Biochemist: The target is an AB hydrolase-1 domain-containing protein from the grasses, Poaceae, possibly just one domain of it: FQVELVILVGHGSGGLSLIHAMHQFVDRIRQAIFVAATMLPFGLQTDEDKKDGLPTLPENEINLIFGTGADDPPTTAVLRPEFQRERLSQQSPEEESVLASMLMRPWPVTAISTASFEGDDERLNRIKRVFIKTERDHMLNPQQQDSMIKKWPPSEVLEIDTDHSPFFSAPEQLFNLIVKSL

The starting design is a 93-residue minibinder: GDDDESLKKLLRPVLEPLKEFSAEFGGSIIVIAENDDGKALVAIVIFSADDDDPFVFFGPVDLDDEDWEEELQEAFKEALSSSNRSRFRRFFS

Predicted starting complex, target first:
């Protein structure tokens, strides 16, 4: 059994990891599936990229952590606990939403917001792309997802009527869509 | 287990760079490997900067089987089972 090609699935900021991999290993990737994920071929280079690809959260809902000092950009962002369900998992069962909040990880805000990739979108377009759009997403809203899809159309757009976290809110439906797209 | 280590070795050239990317940008990645015979190896790999061993493997799934879609769906459902759900959710939150 030998591995020739892989299929990658990314969620949220994990979309940037997929894009990075696509630039570096284009000939190893058969398909990239973006689940409510940042899908920008060159990362976040312009103000428009940041508007499309980054969550737009009010300052009162997040805490910024300045891990390298107050004069440096913040290293991480964390949703304040009282806003986590509303933004991430408002359509998930409460038990799942509580678990998601207990497991939530700090978000590497500066690394994400300054991600930039050089390359040729013609090479990237050799990889089949699928976007699974979360229709009730309060983190990366449907208009942001639509903008990324319109500017760099994937081969297929599938829809799931969930919050930002279909893994918790509709896990079976999510995996059925992933399988359908293969 | 020994089966997990064999799958990790097979996928390592793809998984090591992806682990670094996931550490930089957060989030987690699912990797599904396809062999040169057209058979899929489902490796549900969940990366986190905080996890020394982020791999959860399921499969293989034979694409020549009549029911391969249902087999793949079953593998994904097993990945979401209660025994693995906290690890899986932790990486996609």
């Amino acid at each position: 059994f030998q591995v020739e090609l892989v299929i990658l699935v990314g969620h949220g900021s994990g979309g940037l990891s997929l894009i990075h991999a696509m630039h570096q290993f284009v000939d190893r990737i058969r398909q990239a599936i973006f689940v409510a994920a940042t899908m920008l071929p060159f990362g976040l280079q312009t103000d428009e990229d940041k508007k499309d690809g980054l969550p737009t959260l009010p300052e009162n809902e997040i805490n910024l952590i300045f891990g390298t000092g107050a004069d440096d950009p913040p290293t991480t962002a964390v949703l304040r606990p009282e806003f986590q369900r509303e933004r991430l998992s408002q359509q998930s069962p409460e038990e799942e939403s509580v678990l998601a909040s207990m497991l939530m990880r700090p978000w590497p805000v500066t690394a994400i917001s300054t991600a930039s990739f050089e390359g040729d979108d013609e090479r990237l377009n050799r990889i089949k792309r699928v976007f699974i759009k979360t229709e009730r997403d309060h983190m990366l809203n449907p208009q942001q997802q639509d903008s990324m899809i319109k500017k760099w159309p994937p081969s297929e757009v599938l829809e799931i009527d969930t919050d930002h976290s279909p893994f918790f809110s509709a896990p079976e439906q999510l995996f059925n869509l992933i399988v359908k797209s293969l | 287990g020994d089966d997990d280590e064999s799958l990790k070795k097979l996928l390592r050239p793809v998984l090591e760079p992806l682990k670094e990317f996931s550490a930089e940008f957060g989030g987690s990645i699912i990797v599904i490997a396809e062999n040169d015979d057209g058979k899929a190896l489902v490796a549900i790999v969940i990366f986190s900067a905080d996890d020394d061993d982020p791999f959860v493997f399921f499969g293989p799934v034979d694409l020549d089987d009549e029911d391969w879609e249902e087999e793949l769906q079953e593998a994904f459902k097993e990945a979401l089972s209660s025994s693995n759900r906290s690890r899986f959710r932790r990486f996609f939150s």

Where do they meet?

Structural biologist: The binder's first strand pairs with the target's strand from Glu4 to Val9. Its first helix runs from the target's N-terminus to a pocket around Leu16, Ile112 and Phe117, and its second lies against the target's Phe175 and Val179. All structures and outcomes here are computed predictions, with no binding measured.

Biochemist: What do F25M and N35W do?

Structural biologist: Together they rank worse than the start. The binder's Phe25, in helix 1, touches the target's Leu16, Ala111, Ile112, Ala115 and Phe117 and hydrogen-bonds through its backbone to Ser13. Methionine keeps only Ala111 and Ile112, while the binder's loop residue 35 meets the target's Phe1 either way. The pocket may prefer a broad ring, though neither mutation is isolated.

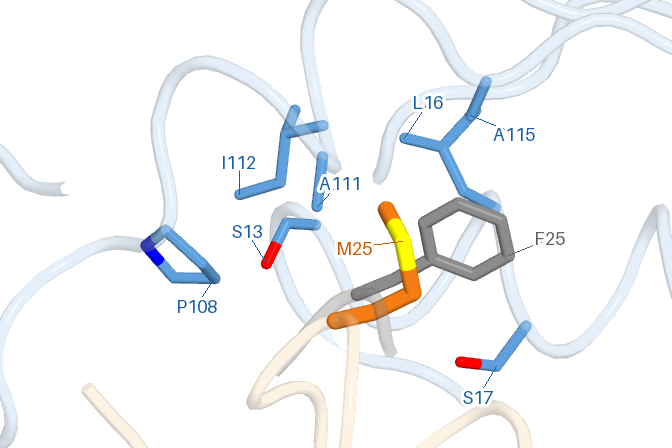
F25M, with the old side chain gray, the new one orange, and target residues including Leu16, Ala111 and Ile112 blue. These views use one predicted model apiece and draw its polar contacts as dashes; a bond that most other predictions lack is treated as absent in the text.

Biochemist: How about E24V with K77H?

Structural biologist: The pair is predicted to be harmless, but no help. Binder position 24 only grazes the target's Pro108 and Ala111 with either residue, and His77 gives up a marginal contact with the target's Glu172. Little seems to be at stake.

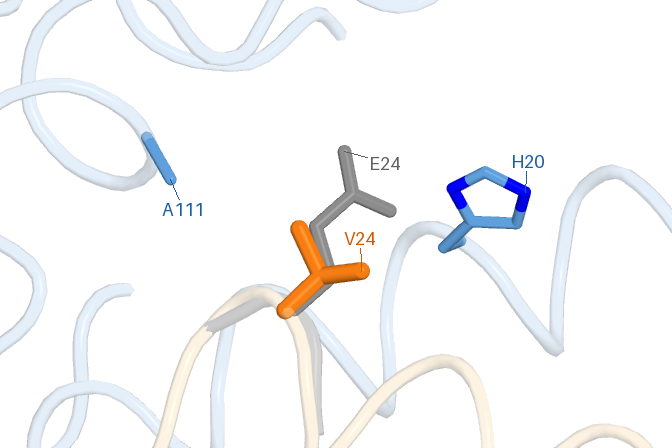
E24V beside the target's His20 and Ala111.

Biochemist: And I32V with F76L?

Structural biologist: They rank far worse. The binder's Ile32 pairs with the target's Ile7 in the shared sheet, and its Phe76 rests against the target's Phe175. Trimming both may loosen the hydrophobic packing, but the variant cannot be placed reliably, so the cause is uncertain.

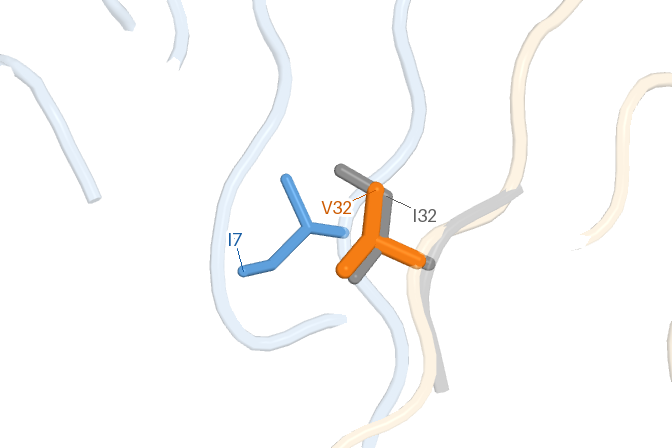
I32V next to the target's Ile7.

Biochemist: What happens with P17R and S22D?

Structural biologist: These are predicted to impair binding severely. In helix 1, Pro17 lies on the target's Phe25, and Ser22 brushes its Ser17. Charges could be costly along this largely nonpolar face, but no trustworthy pose emerges to confirm that.

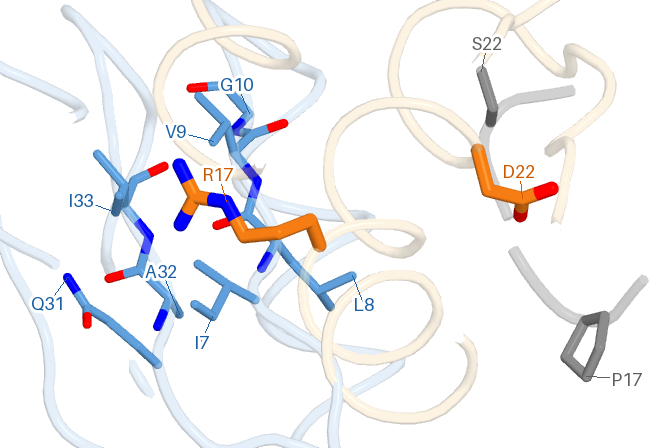
S22D and P17R, overlaid on the earlier design's pose, near target residues including Ile7, Leu8 and Val9.

Biochemist: Take L41V with E69K.

Structural biologist: That design ranks lower. Shortening the binder's Leu41 loses its contact with the target's Phe1, while position 69, in helix 2, still touches the target's Val179. Either the lost packing or the reversed charge could be responsible.

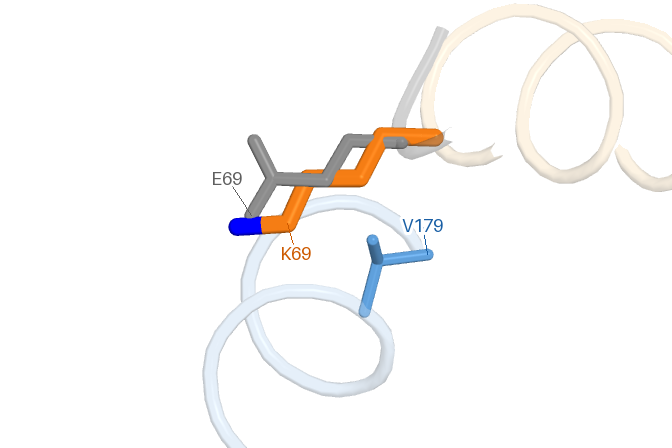
E69K by the target's Val179.

Biochemist: And S86M alone?

Structural biologist: The rank hardly moves. Serine, in helix 2, just reaches the target's Leu103, whereas methionine lies against both Leu99 and Leu103. That looks like a good hydrophobic match, yet brings no clear gain.

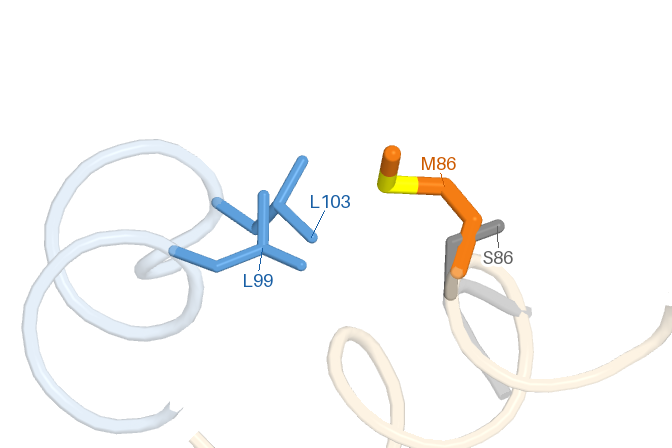
M86, from S86M, with the target's Leu99 and Leu103.

Biochemist: What of L11Q, F76V and F91S?

Structural biologist: They are predicted to be harmless overall. Binder positions 11 and 76 lose the target's Val3 and Phe175, respectively, and 91 has no lasting contact before or after. The binder shifts, bringing its Lys77 to the target's Glu96 and its Leu80 to Leu103, which may compensate.

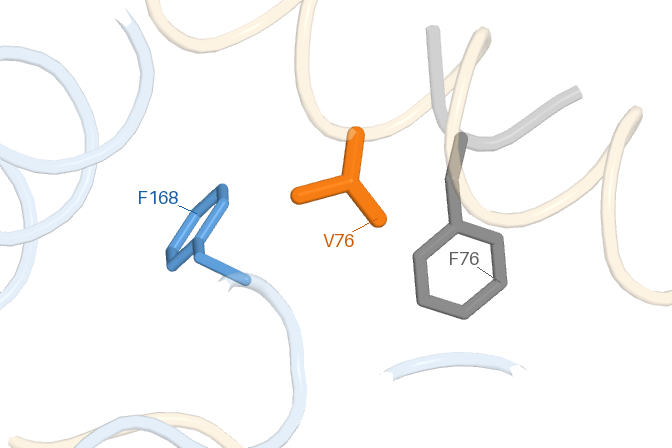
F76V near the target's Phe168, with the old binder superposed on the new pose.

Biochemist: How does G26Q fare?

Structural biologist: It ranks worse. Gly26, in the loop after helix 1, skims the target's Ser13, Gly14, Ser17 and Pro108. Glutamine presses against Pro108, but the turn may need glycine's small size or backbone freedom.

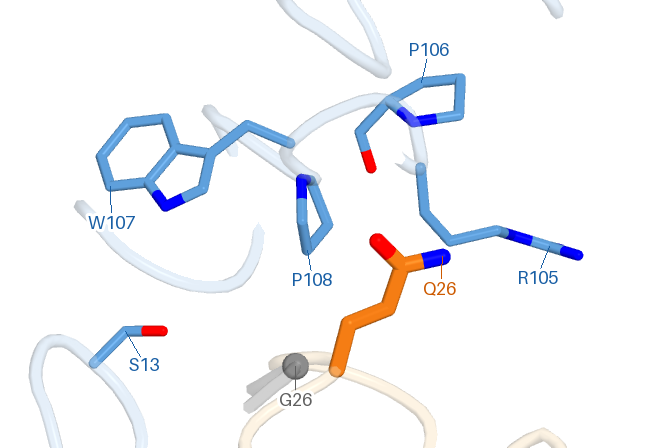
G26Q among the target's Ser13, Arg105, Trp107 and Pro108.

Biochemist: And Q73K?

Structural biologist: It is predicted to improve binding, and becomes the running best. Gln73, in helix 2, hydrogen-bonds to the target's Asn176. Lysine keeps that bond and also packs against Phe175, Asn176 and Val179. Its long hydrocarbon stem and polar tip probably suit this mixed surface.

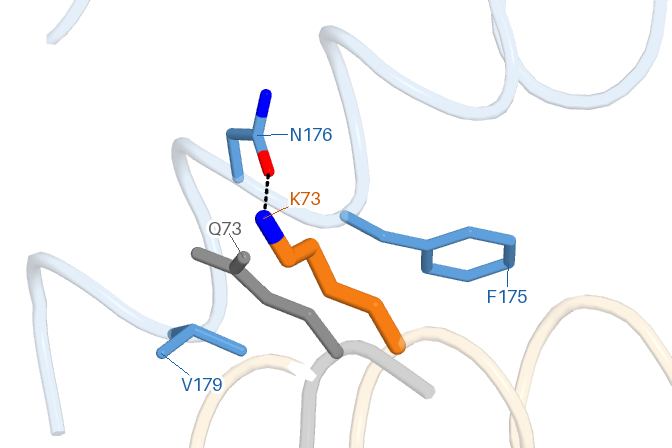
Q73K with the target's Phe175, Asn176 and Val179.

Biochemist: What does G26Y do on that background?

Structural biologist: It is predicted to be very harmful. Tyrosine contacts the target's Arg105 and Pro108 and makes a backbone hydrogen bond to Ser13, but the binder's Phe21 loses its bond to the target's Ser17, and the binder's Leu18 leaves the target's Leu8. As with glutamine, a side chain seems unwelcome here, and this bulkier one apparently disturbs helix 1.

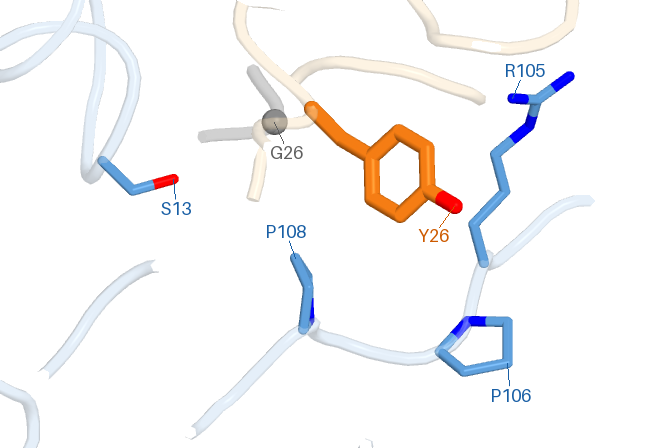
G26Y beside the target's Ser13, Arg105 and Pro108.

Biochemist: How about D36Q, K77M and F92A?

Structural biologist: They rank level with the running best. Gln36 loses a backbone bond to the target's Gln2, Met77 trades a salt bridge with Glu172 for packing on Pro171 and Glu172, and Ala92 makes only glancing contacts. Meanwhile the binder's Glu34 gains a backbone bond to the target's Leu5. Gains and losses may cancel.

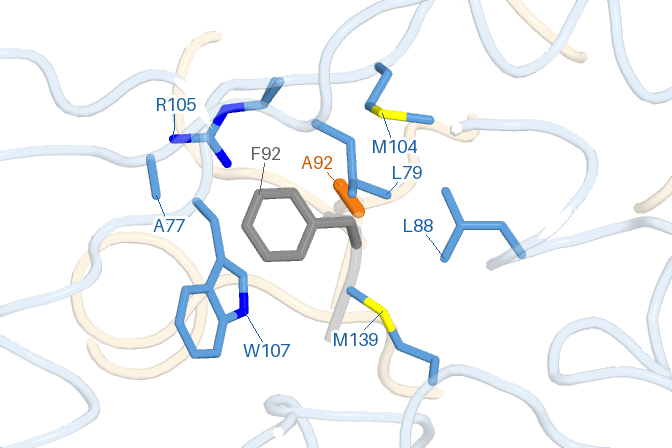
F92A near target residues including Leu88, Met104 and Arg105.

Biochemist: And F25Y with L41I?

Structural biologist: The ranking is essentially unchanged. Tyrosine keeps phenylalanine's pocket contacts and adds the target's Ser17, while binder position 41 stays at the fringe of the target's Leu182. The pocket appears to accept either ring.

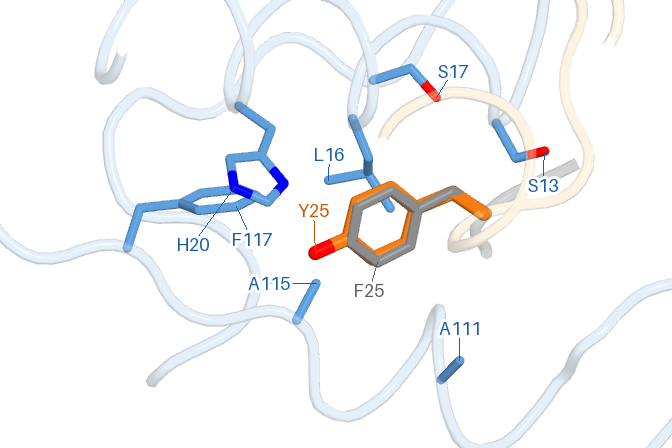
F25Y amid the target's Leu16, Ser17, His20 and Phe117.

Biochemist: What about F25Y with S28D?

Structural biologist: This pair ranks higher, and both are carried forward. Tyr25 now hydrogen-bonds to the target's His20, giving up Ala111 but keeping the rest of the pocket. Asp28, in the binder's loop, only skirts the target's Val9 to His11, as serine does. The new bond is a plausible contributor, but tyrosine brings no gain in the previous step, so it cannot take sole credit.

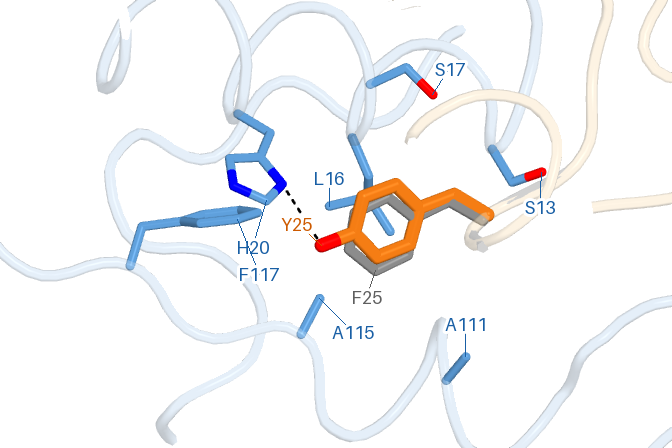
F25Y with the target's Ser13, Leu16, His20 and Phe117.

Biochemist: How do F47L and F91K fare?

Structural biologist: They are predicted to be helpful, and join the running best. Position 47, in the binder's second strand, has no persistent target contact either way. Lys91, unlike phenylalanine, hydrogen-bonds to the backbone of the target's Met102 and Met104. The binder's Asp28 also gains a salt bridge to the target's Arg105, and its Asn84 and Arg87 reach Leu103. Closer engagement of this loop may explain the gain.

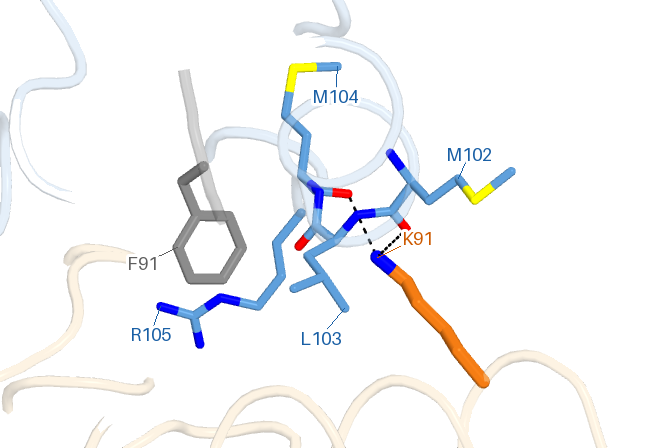
F91K by the target's Met102 to Arg105, with the old binder superposed on the new pose.

Biochemist: And E24K, A49D and F76L?

Structural biologist: The trio ranks better, so all three stay. Binder positions 24 and 49 remain peripheral, near the target's Pro108 and Arg105, respectively. Leu76 keeps the target's Phe175 but loses Ile178 and Val179. The contacts do not explain the gain, although Asp49 might complement Arg105's charge. F76L is tolerated here, which casts suspicion on I32V earlier, albeit on a different background.

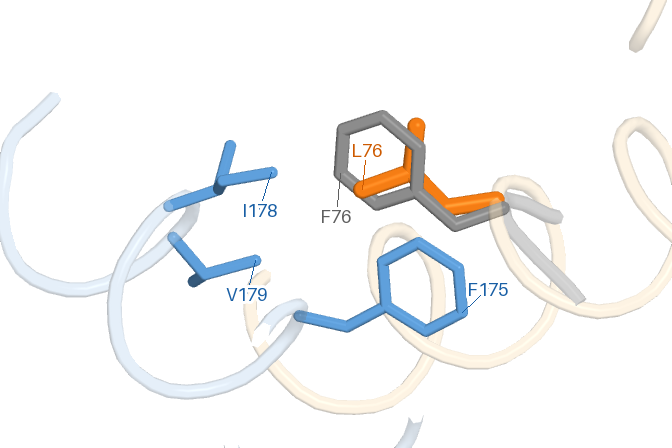
F76L against the target's Phe175, Ile178 and Val179.

Biochemist: What do D3E, S22Q and I29V do?

Structural biologist: They are predicted to be harmless, without benefit. Binder position 3 stays clear of the target. Gln22 exchanges serine's hydrogen bonds to the target's Arg105 for a backbone bond to Ser17, and Val29, in strand 1, moves its contact from the target's Ser17 to Leu18. These look like even trades.

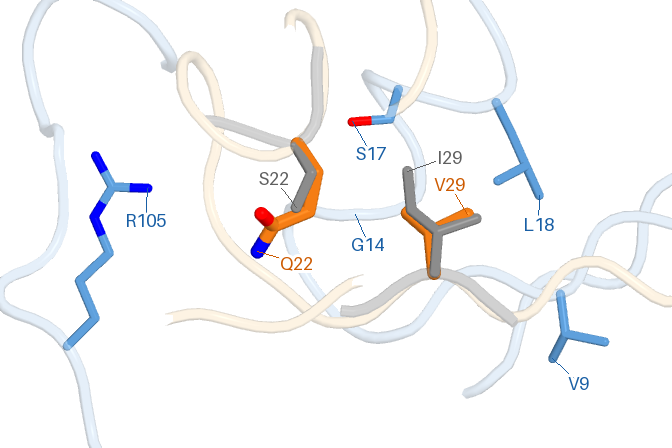
I29V and S22Q near the target's Ser17, Leu18 and Arg105.

Biochemist: And I29V by itself?

Structural biologist: Again the rank is about the same, with the same switch from the target's Ser17 to Leu18. Either branched side chain seems to fit, and isoleucine stays.

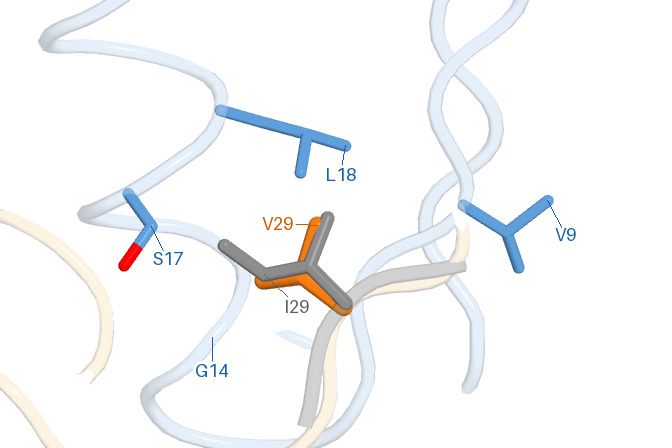
I29V with the target's Val9, Gly14, Ser17 and Leu18.

Biochemist: What about P17I with F21L?

Structural biologist: They rank far lower. The binder's Pro17 rests on the target's Phe25, and its Phe21 covers Ser17, His20 and Ala21. Neither replacement holds a contact, and the binder sits in a different pose. The original pair probably helps seat helix 1, though their roles cannot be separated.

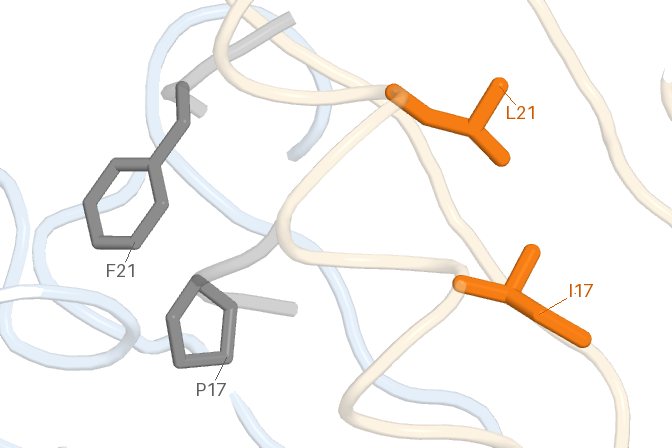
F21L and P17I, with the old binder superposed on the new pose and no target residue near enough to draw.

Biochemist: Which design is best overall?

Structural biologist: The one carrying E24K, F25Y, S28D, F47L, A49D, Q73K, F76L and F91K. It ranks far better than the start, with a confidently predicted interface: GDDDESLKKLLRPVLEPLKEFSAKYGGDIIVIAENDDGKALVAIVILSDDDDDPFVFFGPVDLDDEDWEEELKEALKEALSSSNRSRFRRKFS

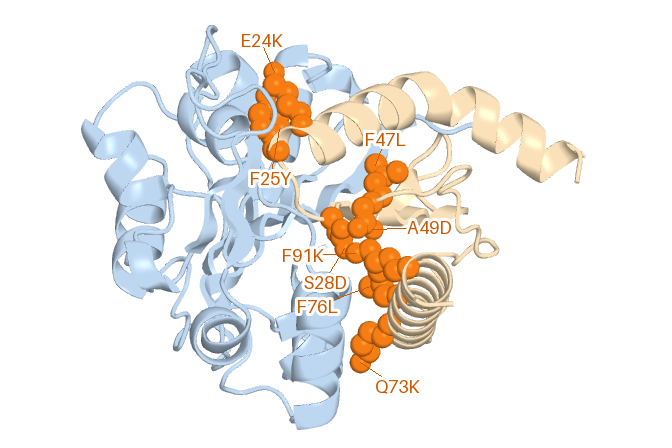
The final complex, target pale blue and binder pale orange, with side chains that differ from the start as orange spheres.

Biochemist: So what does this target want from a binder?

Structural biologist: The predictions favor a strand that pairs with the target's Leu5, Ile7 and Val9 through binder residues 34, 32 and 30, with branched hydrophobic side chains from 29 to 32. Helix 1 should offer a nonpolar face, including Pro17 and Phe21, and an aromatic ring at 25 for the pocket of the target's Leu16, Ile112 and Phe117. Tyrosine there can also bond to His20.

On helix 2, they favor lysine at 73, the only mutation predicted to help in isolation, with hydrophobic neighbors covering the target's Phe175 and Val179. Acidic residues near the target's Arg105 and lysine at binder position 91 feature in higher-ranking combinations, though Lys91's hydrogen bonds do not persist in the final model.

Above all, the predictions argue against large side chains at the binder's Gly26. Replacing Pro17 or Phe21, shortening Ile32 and removing the ring at 25 also look risky, though each appears only alongside another mutation. And extra packing, as at positions 26 and 86, does not by itself raise a design's rank.